Scientist: Greasy side chains, aromatic rings and acidic groups lie side by side on the bacterial ribosomal silencing factor RsfS. How can a nanobody cover the first two without leaving the charges stranded?

The target is MSEDFDHRVTLFLRAVTAKKAQDVVALDVRGLTSIADCFILCHGTSSRQVSAIADHVERELRKRRIRPLSVEGASEGQWVLLDYGDVVVHVFFESTRRLYDLEGLWSDAPRLPLPAARRTRAPSRRRSAAPVEPLDGQ

The starting nanobody, numbered sequentially along its chain, is QVQLVETGGGLVQPGGSLKLSCAASGSISGIWAMGWYRQAPGKQRELVATMILDRPQISEDSVKGRFTISRDNAKNTVYLQMNSLKPEDTAVYYCNARDERNLLKFYWGQGTQVTVSS

The predicted pose of the binder on its target:
């Protein structure tokens, strides 16, 4: 039922979390607005970082042939809006995020889980080298 | 499409007051936030105050207590009352509007100059 939605949102969340975007939040806005299905919010600590995060997200999604319908606000670096139709990515300067408080505006929207970090702590080496290890055992 | 028209800028002495107005027209039914940014020469544009729905928000500590934002919903107009003006308030003041229903587009006015000097 919503499997395509979850997969779609996961692609975006992986793109956003692959760079140093801070405090990533995904809001499920289906049934609350007709503009999109999901808003993804994050911030950077300078206007240059905000622009860099937005550029990175675009490049990652382009690798999967996903292009935005429009991009707004990149030249100011205060609030960059990446509109992909069903998903809208908001990259804020930190103080601007707090002031506009989209999370408060959309407080009725469920938050979606973030994907696991890419650099997981692969436990060691349960397979480190070690065809040898147990060792063989298993 | 949304049009924003600012009025009320001008030259004023330190300690003086100005009231800026921003009237919105066009496809405005989805506008949920209207407010004011300012840009001093050589500086980045910064958020001063915004009215989000019916909640006023003042961004800068340096203007808290001196600036007040208010709204007339019948006229689709937002006001910035600026009291006790200081030379550091000199800037171009821009109206900004955000539309939650139209993909959260950014709308800007052309700006109005505020100059505080003796």
């Amino acid at each position: 039922m919503s499997e395509d939605f979850d997969h779609r949102v996961t692609l975006f969340l992986r793109a956003v979390t692959a760079k140093k975007a801070q405090d990533v939040v995904a809001l499920d806005v289906r049934g609350l607005t007709s503009i999109a299905d999901c808003f993804i919010l994050c911030h950077g600590t300078s206007s240059r970082q905000v622009s860099a995060i937005a550029d990175h997200v675009e490049r990652e999604l382009r690798k999967r042939r996903i292009r935005p319908l429009s991009v707004e606000g990149a030249s100011e670096g205060q609030w960059v809006l990446l509109d992909y139709g069903d998903v809208v990515v908001h990259v804020f300067f930190e103080s601007t995020r707090r002031l506009y408080d989209l999370e408060g505006l959309w407080s009725d929207a469920p938050r979606l889980p973030l994907p696991a970090a890419r650099r997981t702590r692969a436990p060691s080496r349960r397979r480190s080298a070690a065809p040898v290890e147990p060792l063989d055992g298993q | 499409q949304v049009q924003l028209v600012e009025t009320g800028g001008g030259l004023v002495q330190p300690g003086g007051s100005l009231k800026l107005s921003c009237a919105a027209s066009g496809s405005i039914s989805g506008i949920w936030a209207m407010g004011w940014y300012r840009q001093a020469p050589g500086k980045q544009r910064e958020l001063v105050a915004t009215m989000i729905l019916d909640r006023p928000q003042i961004s800068e500590d340096s203007v808290k207590g001196r600036f007040t934002i208010s709204r007339d919903n019948a006229k689709n107009t937002v006001y910035l009352q600026m009291n006790s003006l200081k030379p550091e308030d000199t800037a171009v003041y821009y109206c900004n509007a955000r539309d939650e229903r139209n993909l959260l587009k950014f709308y800007w006015g052309q700006g109005t100059q505020v100059t505080v000097s003796s």

Colleague: Every structure and change in binding here is a computed prediction, unconfirmed by measurement. The starting design has no reliable placement on the target. It is the first reference, the best design so far, on which each trial builds.

Scientist: What happens to affinity with A33L+R55Y+L103V?

Colleague: Predicted affinity falls. CDR1 gains bulk, CDR2 trades a positive charge for a ring, and a CDR3 side chain shortens. Neither design docks convincingly, so contacts can't explain the drop.

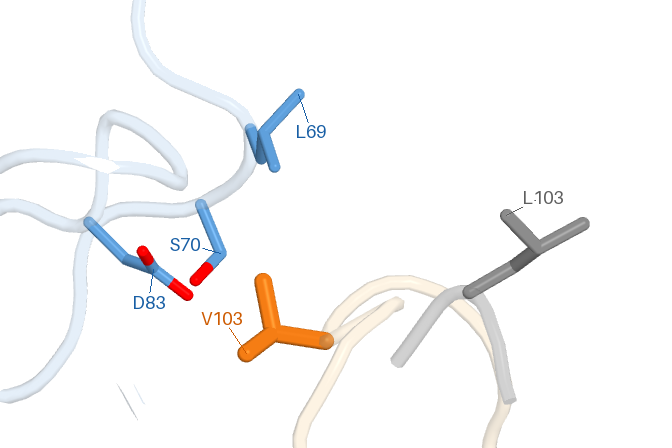
L103V near target L69, S70 and D83, with the old binder laid onto the new pose; old side chains are gray, new ones orange and target residues blue. The close-ups each come from a single predicted structure, whose polar contacts are dashed; some don't hold up in repeat predictions, and the text doesn't count them.

Scientist: Is the T50Y+Q57M+R101L variant a stronger binder?

Colleague: No, it's predicted to be weaker. Two polar CDR2 residues and a CDR3 arginine become more hydrophobic, yet no dependable pose emerges. Extra grease alone doesn't appear to be enough.

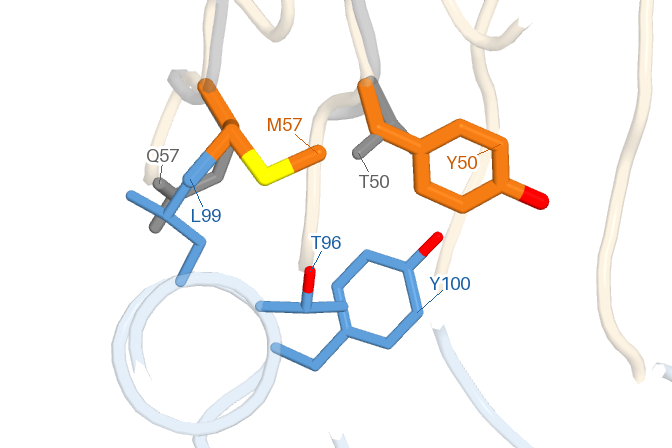
Q57M and T50Y near target T96, L99 and Y100, with the old binder laid onto the new pose.

Scientist: Is R98P+L103G+F106Q likely to gain or lose affinity?

Colleague: Likely to lose it, by prediction. All three swaps are in CDR3, where proline restricts the backbone, glycine loosens it and glutamine replaces a ring. With the placement still uncertain, I can't separate their effects.

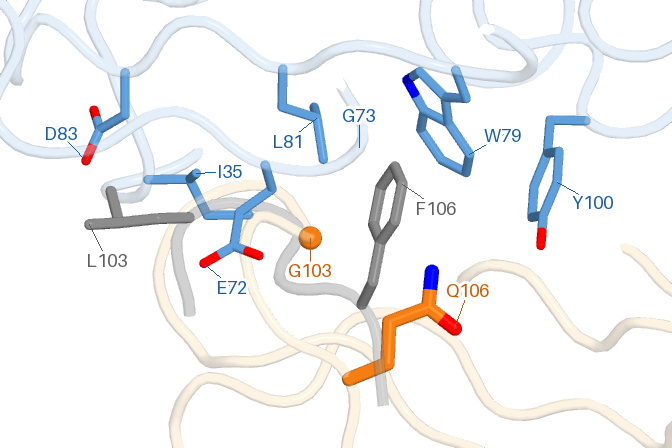
F106Q and L103G near target I35, E72, G73, W79, L81, D83 and Y100.

Scientist: Would R98W bind more weakly than the reference, or more strongly?

Colleague: Probably neither; the predictions are roughly equal. A large aromatic replaces the CDR3 arginine without settling the pose, so removing that charge isn't sufficient. The start remains the reference.

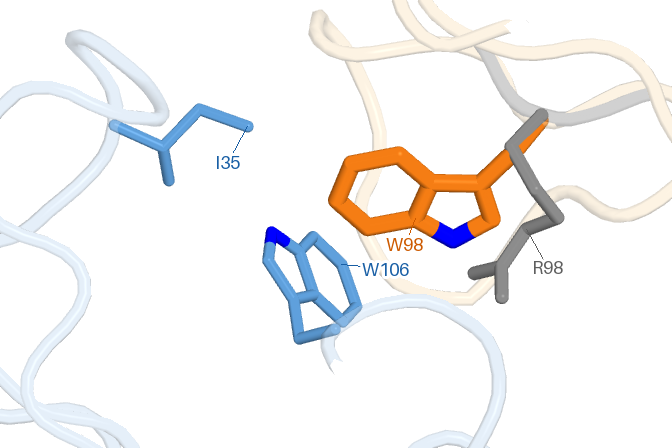
R98W near target I35 and W106, with the old binder laid onto the new pose.

Scientist: I'm worried R98I+N102L+F106Q might wreck binding. Should I be?

Colleague: No, it's predicted to enhance it, and a credible pose appears. In CDR3, I98 rests against target W79 and Y100, Q106 grazes target E72 and W79, and the binder's L102 finds no lasting partner. A compact hydrophobic side chain plausibly suits those rings, though no swap is isolated. All three enter the reference.

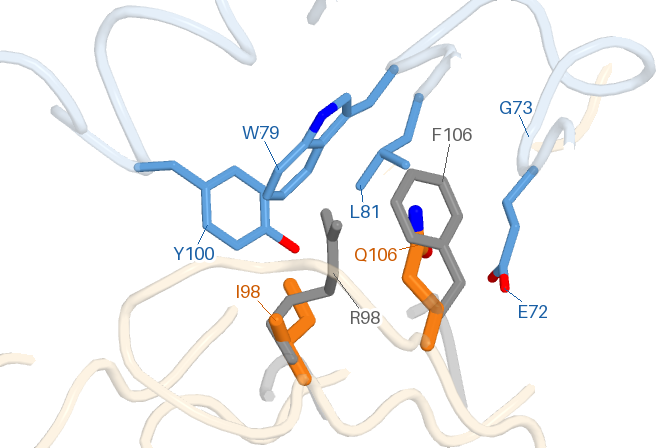
F106Q and R98I near target E72, G73, W79, L81 and Y100.

Scientist: What does Q57Y+I98R+L102N do to affinity?

Colleague: Predicted affinity falls steeply, and the pose dissolves. Two CDR3 swaps are undone, putting a charge where I98 met target W79 and Y100. That may be costly, but CDR2 also loses Q57, which lay against target L99, so the blame can't be assigned.

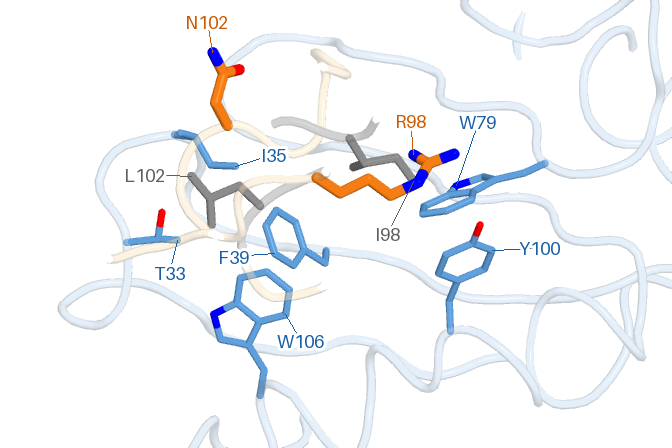
I98R and L102N near target T33, I35, F39, W79, Y100 and W106.

Scientist: Does I52P+Q57W+L103Q make a stronger binder?

Colleague: No, a much weaker one in the prediction, with no trustworthy pose. In the reference, CDR2's I52 and Q57 lean on target Y100 and L99, while CDR3's L103 only brushes target L81 and H90. Proline and a bulky tryptophan may distort how CDR2 meets that helix.

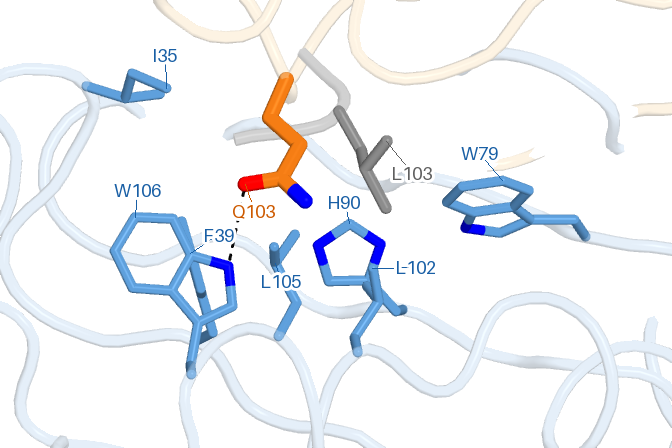
L103Q near target I35, F39, W79, H90, L102, L105 and W106.

Scientist: Should R101L+L103Y+L104R gain or lose affinity?

Colleague: It's expected to lose, despite richer CDR3 contacts. Position 101, previously unengaged, skims target I35, and Y103 nestles against target I35, F39 and W106. Where L104 just reached target L81, R104 lies along L81 and D83, forms a salt bridge with D83 and hydrogen-bonds to I35's backbone. The contacts don't explain the loss, though partly burying a charge could cost more than it returns.

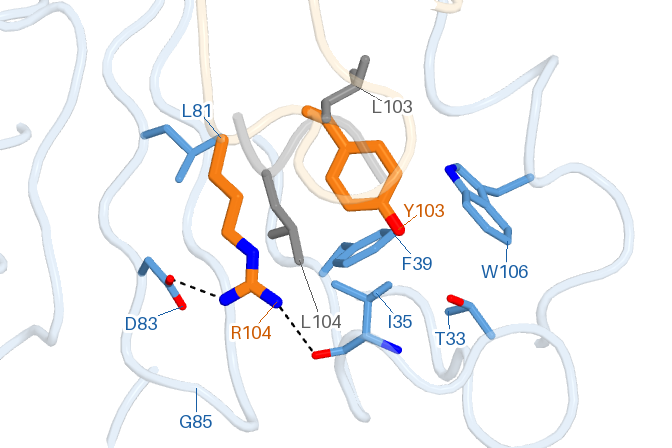
L104R and L103Y near target T33, I35, F39, L81, D83, G85 and W106.

Scientist: Would Q57Y alone bind more weakly or more strongly?

Colleague: More weakly, the prediction says. Q57 sits against target L99, and with tyrosine there the pose becomes unreliable. A ring beside a leucine sounds reasonable, but this spot seems to suit the slimmer, more flexible glutamine. This swap could also account for part of the loss with Q57Y+I98R+L102N.

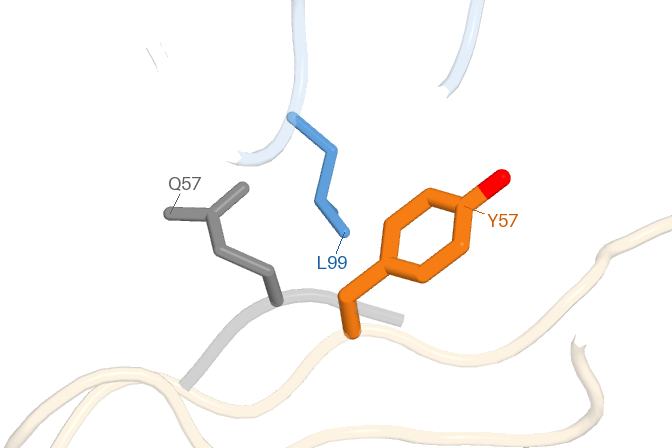
Q57Y near target L99.

Scientist: Should I worry that W32F+I52V+I58S will spoil binding?

Colleague: No, binding is predicted to improve. In CDR1, W32 lay against target Y100, L102 and L105; F32 keeps both leucines and exchanges Y100 for target W79 and W106. Binder A33 now meets target Y100. In CDR2, V52 keeps that tyrosine and adds target L105, while position 58 still only grazes target L99. Smaller side chains may seat more snugly in this hydrophobic patch. The three share the credit and join the reference.

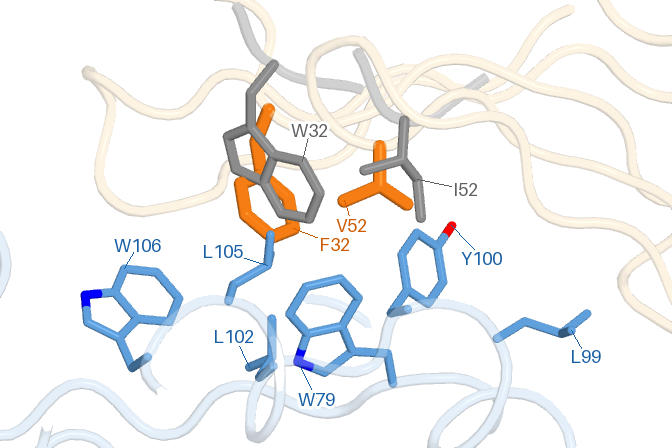
W32F and I52V near target W79, L99, Y100, L102, L105 and W106.

Scientist: What happens to affinity with R55S+S58R+K105N?

Colleague: Predicted affinity drops sharply, and the pose is no longer dependable. CDR3 gives up K105's salt bridge to target E72. CDR2 loses R55, which lightly touched target Y100, D101 and L105, and gains a long charged chain at 58, previously beside target L99. Taking positive charges away from two acids is a plausible cause, though not an isolated one.

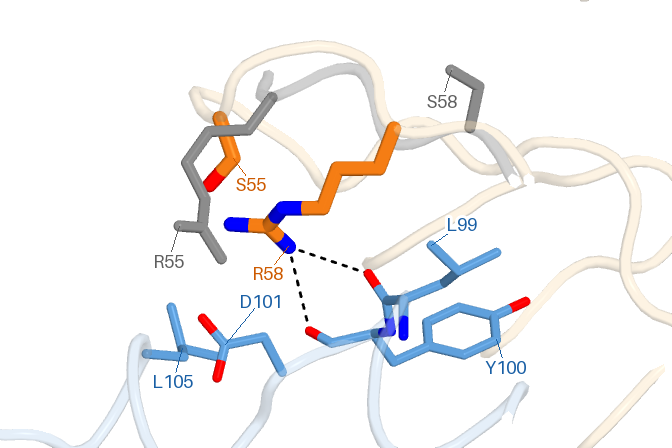
S58R and R55S near target L99, Y100, D101 and L105.

Scientist: Is I28V+Q57Y+S58I a stronger binder?

Colleague: No, it's modelled as far weaker. CDR1 position 28 stays off the target, Y57 meets target L99 as glutamine did, and I58 loses serine's faint touch there. F32 picks up target Y100, but the framework suffers: Y37 and R45 let go of target Q78, and L47 leaves target T96. Added bulk in CDR2 may tilt the nanobody's body away.

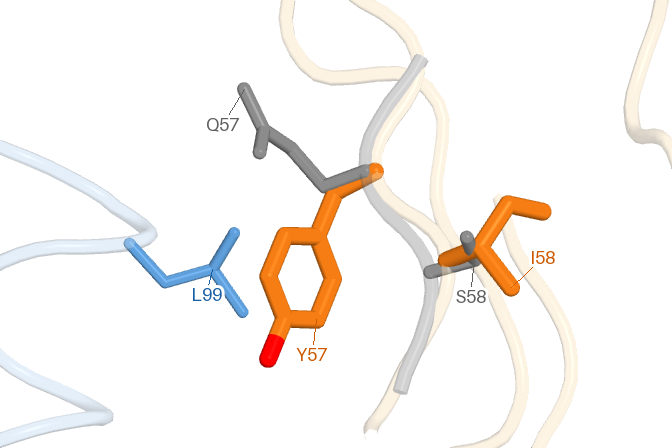
Q57Y and S58I near target L99, with the old binder laid onto the new pose.

Scientist: Is S59T+L103P+Q106F likely to gain or lose affinity?

Colleague: Likely to lose a great deal in the prediction, along with any clear pose. S59, in CDR2, had only slight contact with target L99, as L103 did with target I35, L81 and D83. Q106, however, hydrogen-bonded to target W79's backbone. Phenylalanine has no polar side chain to offer there, and proline may bend CDR3 awkwardly; either could contribute.

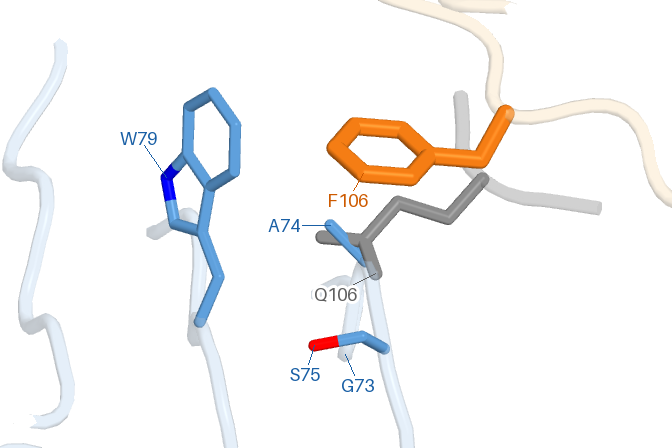
Q106F near target G73, A74, S75 and W79.

Scientist: Would L103G bind more weakly than the reference, or more strongly?

Colleague: Much more strongly, by prediction, so it becomes the reference. The leucine only skimmed target I35, L81 and D83, and glycine makes no lasting contact. The gains lie elsewhere: F32 reaches target I35, and S58 settles against target L99 and hydrogen-bonds to its backbone. Meanwhile Q57 leaves that leucine, and binder N96 loses a hydrogen bond to target Y100.

I infer that glycine frees space or lets CDR3 relax so the other loops seat better. It didn't rescue R98P+L103G+F106Q, so the benefit probably depends on the surrounding residues.

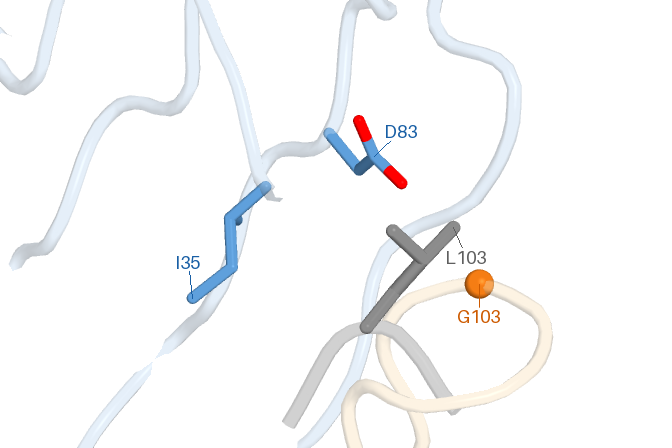
L103G near target I35 and D83.

Scientist: I'm worried I28T+Q57Y+L104G might wreck binding. Should I be?

Colleague: Yes, binding is predicted to worsen greatly, and the nanobody docks differently. Position 28 still has no partner, and Y57 gains contact with target L99. In CDR3, L104 was tucked against target I35, D83 and V88, whereas G104 merely brushes target W79 and L81. Lost packing is a suspect, but the tyrosine has also accompanied losses before.

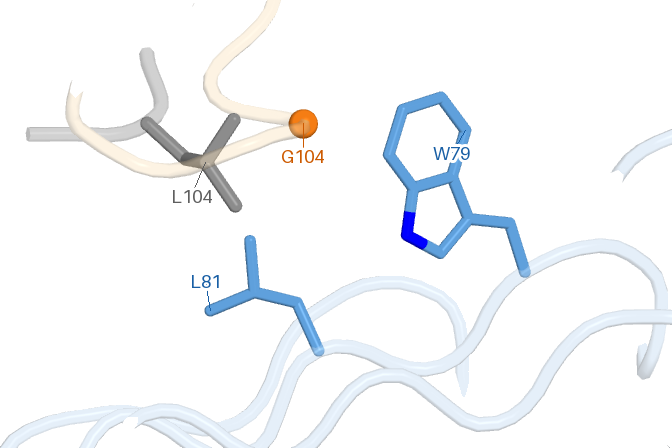
L104G near target W79 and L81, with the old binder laid onto the new pose.

Scientist: What happens to affinity with L104G alone?

Colleague: Predicted affinity falls steeply, so this swap is damaging by itself. The leucine's hold on target I35, D83 and V88 gives way to glancing contact with W79, L81 and H90. The pose shifts: I98 gains target Y100, but F32 loses target I35 and W106, and Y37 comes off target Q78. Unlike the leucine that stood next door, L104 appears to anchor the loop.

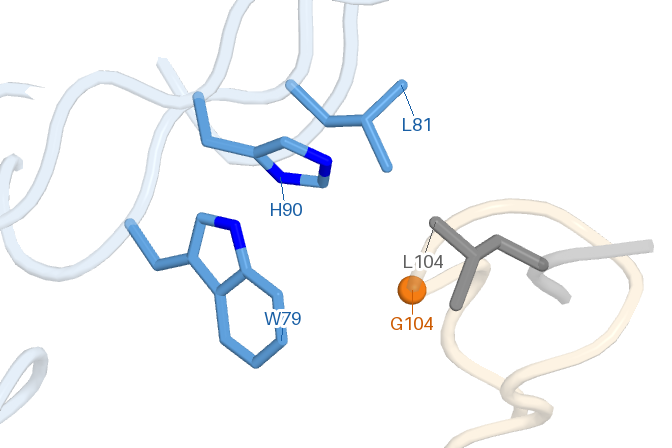
L104G near target W79, L81 and H90, with the old binder laid onto the new pose.

Scientist: Which design comes out best overall?

Colleague: The one carrying W32F+I52V+I58S+R98I+N102L+L103G+F106Q. It has a confidently modelled interface and is predicted to bind far better than the start.

Its sequence is QVQLVETGGGLVQPGGSLKLSCAASGSISGIFAMGWYRQAPGKQRELVATMVLDRPQSSEDSVKGRFTISRDNAKNTVYLQMNSLKPEDTAVYYCNAIDERLGLKQYWGQGTQVTVSS

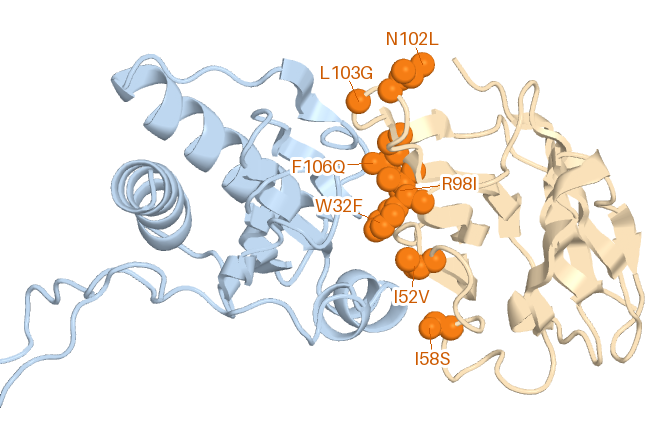
The whole final complex, with the target pale blue, the binder pale orange and side chains that differ from the start as orange spheres.

Scientist: So what does this target want from a binder?

Colleague: The predictions favor well-fitted hydrophobic side chains at the center. F32 meets target I35, W79, L102, L105 and W106; I98 meets target W79 and L81; and L104 meets target I35, D83 and V88. Compact A33, T50 and V52 gather around target Y100, with L53 against target L105.

Around that center they favor matched polar groups: R55 and K105 form salt bridges with target D101 and E72, while S58 and Q106 hydrogen-bond to the target backbone at L99 and W79. The framework contributes too, with Y37 and R45 at target Q78 and L47 against target T96, L99 and Y100.

With these in place, they favor glycine at binder position 103, and they disfavor tyrosine at 57 and glycine at 104. On the weaker evidence of combined swaps, they also argue against proline at 52, 98 or 103, bulk at 58, and giving up the two positive charges that face the target's acids.